# Substitutions in a nanobody against WhiB7

The target is the probable transcriptional regulator WhiB7 from Mycobacterium tuberculosis: MSVLTVPRQTPRQRLPVLPCHVGDPDLWFADTPAGLEVAKTLCVSCPIRRQCLAAALQRAEPWGVWGGEIFDQGSIVSHKRPRGRPRKDAVA

The starting nanobody, numbered sequentially along its chain: EVQLLESGGGEVQPGGSLRLSCAASGFTSFSGPMSWYRQAPGKQREWVSEITRSGRTRYAESVKGRFTISRDNAKNTLYLQMSSLRAEDTAVYYCAKRPLIPFYDGVRHWGQGTLVTVKP

Modelled complex:
């Protein structure tokens, strides 16, 4: 019996297509609110969105869009805003 | 096979400067963000700075204004210019690259590290 070794075909992670693997990955690190919202919207369809978000929180990601959420210094923000403006208006 | 090789570490006086380099090889695409981390003896590895392919940057508060990250995409090389060095900057500095960002199950590729020692 031959032990099945990893196939010589290295698929480059041809798993379910992830939105962040298509197009420009820099969009997930956009400097504009519009760019960040596009990245968030693309993440809605990601099959691993929840797992990605959990891992990003654990890592305290300093910036970027992860699992459909915008990160700033390890915290999720609802949308990019000037510093010093907490999310108190997100009561609903 | 993917390799990241840091260089440029050494001993320096407080207030001094060093420039770290990280040569990347074995990637068919050098398009993801690259970052510097550091680990002081007995402490957890901490993020220092990151730069995207297009040149967007972010810095840890403790180094902002003193360190400058840059990259040369044609040479697959990442740099960290460190200025106004302090004793607290003493650490092993690691280059890291994400395979593709955001990437749930991608492990960052890490270099071997280069030691920076700021001696009083």
């Amino acid at each position: 019996m031959s032990v099945l070794t990893v196939p010589r075909q290295t698929p480059r992670q041809r798993l379910p297509v992830l939105p962040c693997h298509v197009g420009d990955p820099d969009l997930w690190f956009a400097d504009t609110p519009a760019g960040l919202e596009v990245a968030k919207t693309l993440c809605v369809s990601c099959p691993i969105r929840r797992q990605c978000l959990a891992a990003a929180l654990q890592r305290a990601e300093p910036w970027g869009v992860w699992g459909g959420e915008i990160f700033d210094q390890g915290s999720i923000v609802s949308h990019k805003r000037p510093r010093g403006r907490p999310r108190k208006d997100a009561v609903a | 096979e993917v390799q990241l090789l840091e260089s440029g570490g050494g001993e320096v006086q407080p207030g001094g400067s060093l420039r770290l380099s990280c040569a990347a090889s074995g990637f068919t695409s050098f398009s993801g963000p690259m970052s510097w981390y550091r680990q002081a003896p007995g402490k957890q590895r901490e993020w220092v700075s990151e730069i995207t392919r297009s040149g967007r940057t972010r810095y840890a508060e403790s180094v902002k204004g003193r360190f400058t990250i840059s990259r040369d995409n044609a040479k697959n090389t990442l740099y960290l210019q460190m200025s106004s060095l302090r004793a607290e900057d003493t650490a092993v500095y690691y280059c890291a690259k994400r395979p593709l960002i955001p990437f749930y199950d991608g492990v960052r590729h890490w270099g071997q590290g280069t030691l920076v020692t700021v001696k009083p």

All structures and outcomes here are computed predictions, and none has been tested experimentally.

## T57A

What happens when the nanobody's T57, in CDR2, becomes alanine?

Predicted affinity increases slightly, and this mutant becomes the parent sequence. Both side chains only graze target W63, so the contacts do not explain the gain.

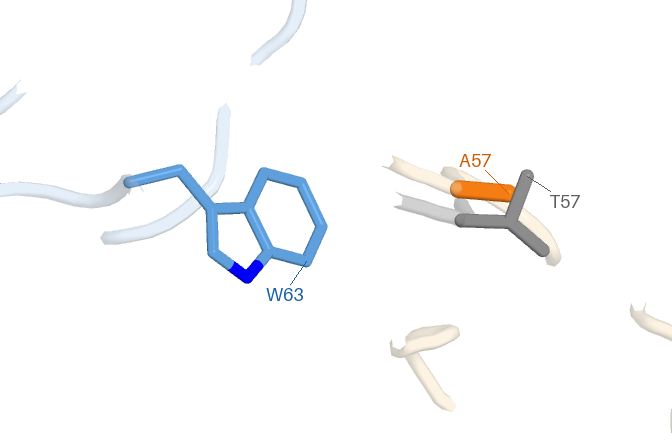
T57A beside target W63, with the old side chain gray, the new one orange and target residues blue. Each close-up shows one of several predicted models, with close polar atoms joined by dashes; the text follows the consensus of the predictions, so the two can differ.

## T52R

How does arginine fare in place of T52 in CDR2?

Computed binding goes down, so T52 stays. Both residues lie against target D26, F29 and W63, and arginine adds a salt bridge to D26. However, the pose shifts: although CDR3 gains contacts, binder S54 loses its hydrogen bonds to D26 and binder P33 leaves F29. The long side chain may displace its neighbors at a cost the salt bridge cannot repay.

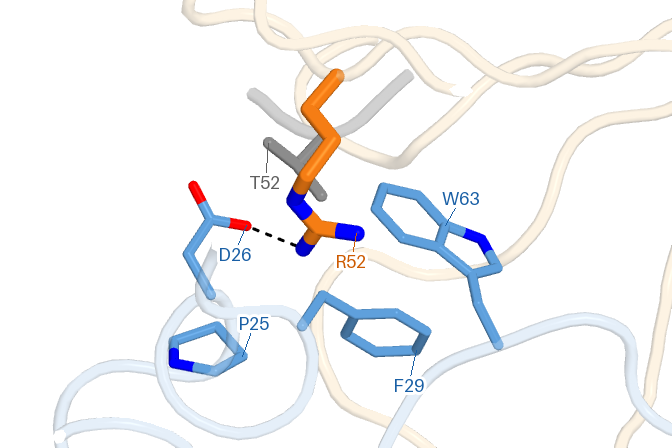
T52R with target P25, D26, F29 and W63.

## A57M

Does methionine at CDR2 position 57 change anything?

The substitution is predicted to be tolerated, without benefit, and the parent sequence keeps A57. Like alanine, methionine only brushes target W63. The pose shifts, and binder I101 trades target W66 for L18, but the longer side chain finds no new partner.

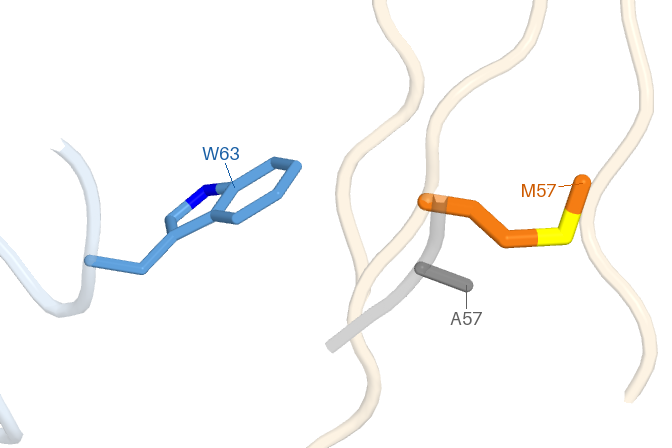
A57M next to target W63.

## P33V

What follows from replacing P33 in CDR1 with valine?

Predicted affinity decreases sharply, and P33 is retained. In the parent sequence, proline rests against the aromatic ring of target F29. The mutant cannot be placed reliably on the target. Since valine is also nonpolar, proline's ring shape or its restraint on the backbone may be what matters.

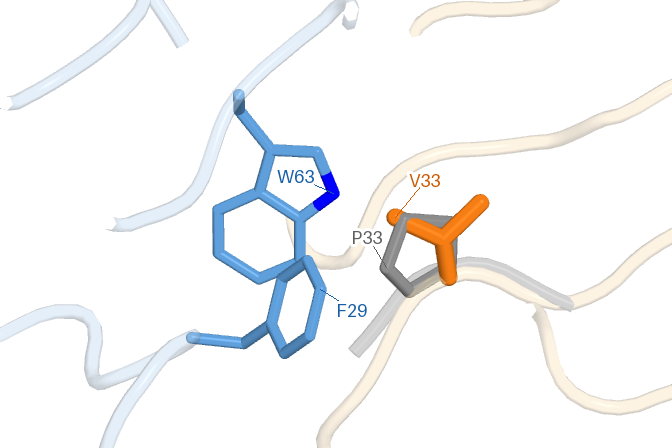
P33V with target F29 and W63.

## R56N

What is the effect of exchanging R56 in CDR2 for asparagine?

Computed binding goes up, and N56 enters the parent sequence. Arginine forms a salt bridge with target D31, hydrogen-bonds to the D26 backbone and lies against A30 and W63. Asparagine gives up the salt bridge, stays against D31 and hydrogen-bonds to the F29 backbone instead. A compact, neutral amide may fit this target loop better than a long, flexible cation.

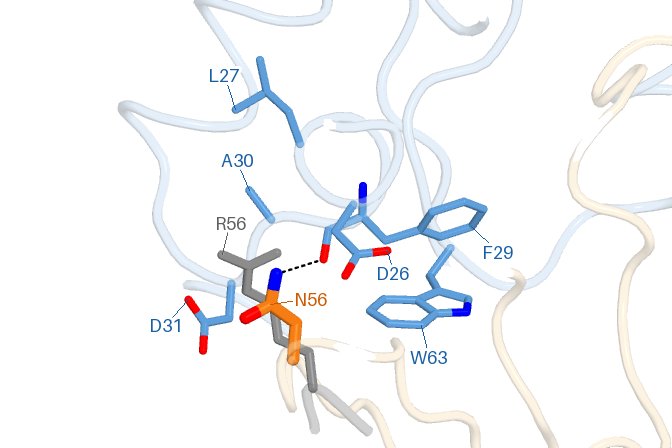
R56N among target D26, F29, A30, D31 and W63.

## A57T, R98P and Y104G

How does the nanobody respond to A57T in CDR2 together with R98P and Y104G in CDR3?

The combination is predicted to be severely damaging and is dropped. In the parent sequence, R98 pairs with target E61 and contacts F29 and W66, while Y104 touches target I48 and makes a backbone hydrogen bond to R59. Proline and glycine cannot supply those side chains and may reshape CDR3. With no dependable pose and all the substitutions made together, this mutant cannot show which is responsible.

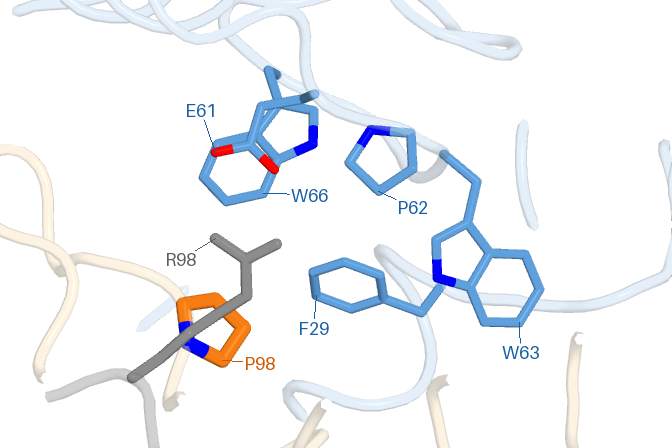
R98P with target F29, E61, P62, W63 and W66.

## N56R, R58H and Y104F

What comes of combining N56R and R58H in CDR2 with Y104F in CDR3?

Predicted affinity decreases greatly, so the parent sequence stands. R56 regains its salt bridge to target D31 but lacks asparagine's hydrogen bond to F29, and H58 keeps the contact with target W63. In a shifted pose, F104 meets target L15 and L18 instead of I48 and R59. The lost backbone hydrogen bond to R59 may contribute, though no substitution is isolated.

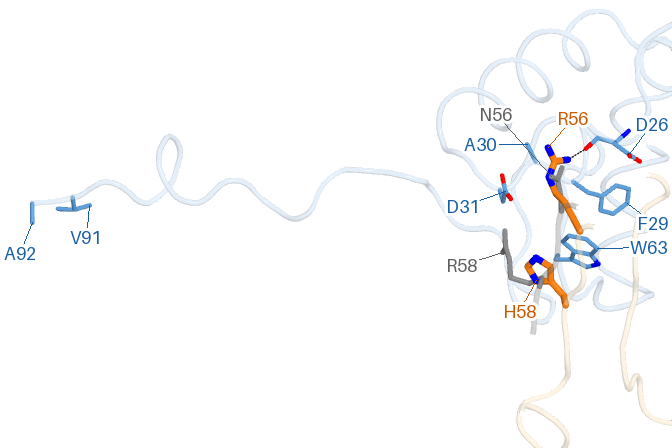
N56R and R58H with target residues including D26, F29, D31 and W63.

## N56R, R98V and I101Q

What if N56R is instead joined by R98V and I101Q in CDR3?

Computed binding goes down steeply, and the mutant is set aside. No reliable pose emerges. Valine cannot reproduce the salt bridge from R98 to target E61, whereas I101 has only a glancing contact with target H21 to lose. That makes R98V a plausible cause, but the other substitutions may contribute.

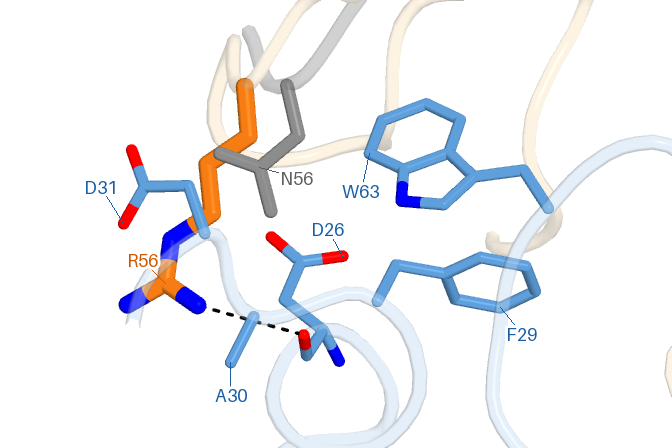
N56R near target D26, F29, A30, D31 and W63.

## L100G

Does it matter if L100 in CDR3 is cut back to glycine?

Predicted affinity is essentially unchanged, and L100 remains. Contact with target P25 fades, but binder P102 now meets P25 and makes a backbone hydrogen bond to target H21. Binder R58 gains a salt bridge to target D72 as binder R108 loses its own to E61. These changes may offset one another.

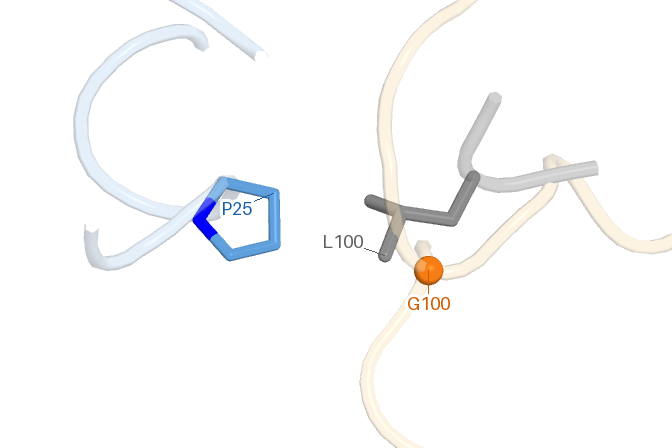
L100G beside target P25.

## R98P

What does the CDR3 substitution R98P do on its own?

It is predicted to be highly damaging, and R98 is kept. The mutant has no trustworthy pose. Proline lacks both the charge that pairs with target E61 and the reach to lie along F29 and W66, and it may also distort the loop. This substitution alone could account for the earlier result with A57T and Y104G.

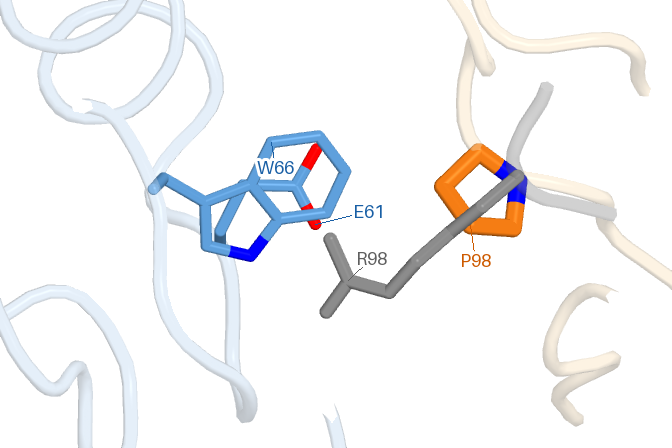
R98P with target E61 and W66.

## F103P

How does proline fare in place of F103 in CDR3?

Computed binding goes up slightly, and P103 is carried forward. Phenylalanine only skims target R59 and W66, and proline is just within reach of I48, so little packing is at stake. Elsewhere, binder R58 gains a salt bridge with target D72. Proline may help by steadying the loop.

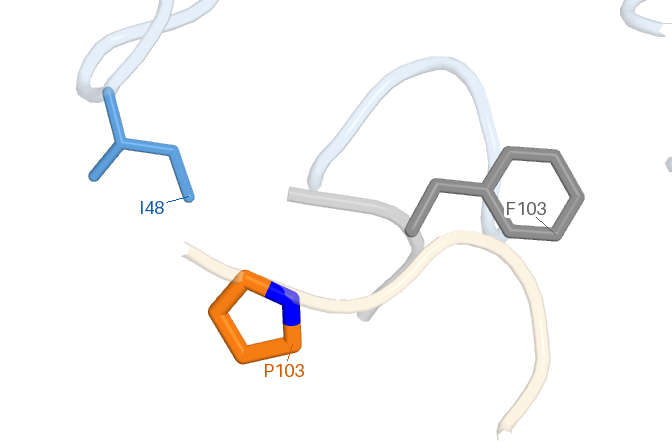
F103P near target I48.

## R58K, Y104W and R108K

What results from R58K in CDR2 alongside Y104W and R108K in CDR3?

Together they are predicted to be advantageous, and all join the parent sequence. K58 preserves the contact with target W63 and the salt bridge to D72. Y104, by now only grazing target A55 and R59, gives way to a tryptophan that makes a backbone hydrogen bond to R59. K108 loses arginine's salt bridge to target E61 but also avoids its close approach to the positive R59. The hydrogen bond or reduced repulsion could explain the gain, but their effects cannot be separated.

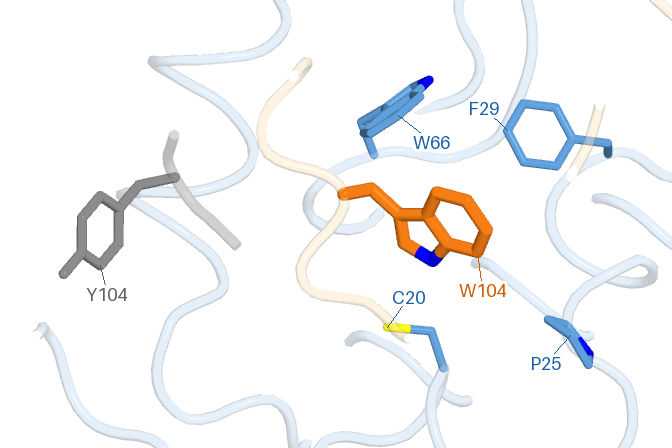
Y104W with target C20, P25, F29 and W66.

## P99L

What happens when P99 in CDR3 becomes leucine?

Computed binding holds about level, and P99 stays. Neither residue touches the target consistently. Elsewhere, binder R53 gains a salt bridge to target D24, and binder L100 engages H21 and P25 while I101 leaves H21, with no evident net benefit.

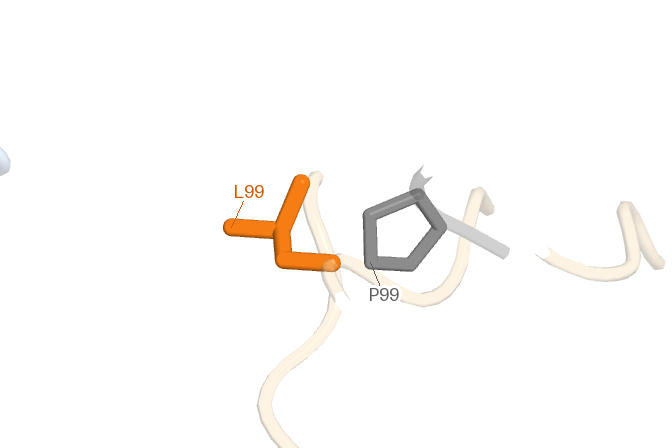
P99L, with no target residue close enough to be drawn.

## P33I, K58W and D105Q

How does a mutant with P33I in CDR1, K58W in CDR2 and D105Q in CDR3 compare?

Its predicted affinity decreases sharply, and it is not adopted. Its placement on the target is uncertain. In the parent sequence, P33 meets target F29, K58 contacts W63 and pairs with D72, and D105 makes a backbone hydrogen bond to R59. Tryptophan cannot form that salt bridge, and P33I resembles P33V, but neither can be singled out.

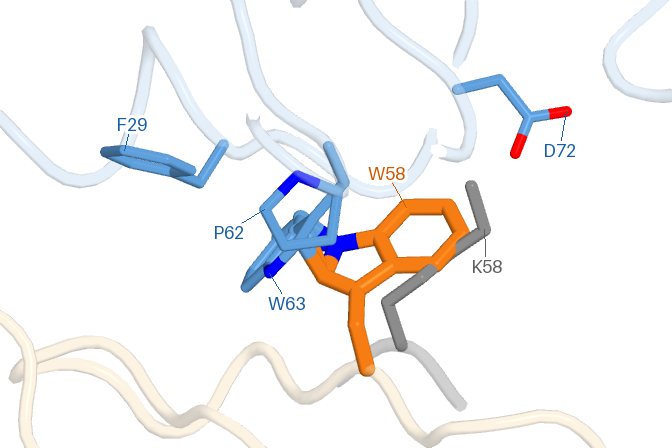
K58W with target F29, P62, W63 and D72.

## What WhiB7 wants from a binder

The best design carries R56N, T57A, R58K, F103P, Y104W and R108K, and its predicted affinity is far above that of the starting nanobody: EVQLLESGGGEVQPGGSLRLSCAASGFTSFSGPMSWYRQAPGKQREWVSEITRSGNAKYAESVKGRFTISRDNAKNTLYLQMSSLRAEDTAVYYCAKRPLIPPWDGVKHWGQGTLVTVKP

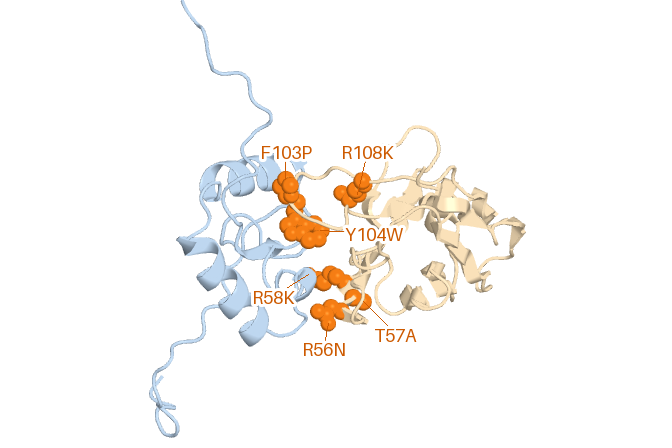
The final complex, with the target pale blue, the binder pale orange and side chains that differ from the start as orange spheres.

The predictions favor a binder that covers the target's aromatic F29, W63 and W66. The clearest preferences are for proline at binder position 33 and for arginine at 98, which combines aromatic contacts with a salt bridge to target E61. Binder W47, in the framework, and E50 also contact W63, though neither is varied.

In CDR2, the predictions favor compact polar residues, T52, S54 and N56, along the target loop from D26 to D31, and a positive side chain at 58 facing target D72. In CDR3, the favored design has W104 and D105 making backbone hydrogen bonds to target R59, with no like charge crowding it. Binder positions 57, 99 and 100 appear more forgiving.

The modelled outcomes argue against arginine at 52, branched side chains at 33 and removal of R98. They also caution against chasing salt bridges: T52R gains one as computed binding goes down, while R56N loses one as it goes up.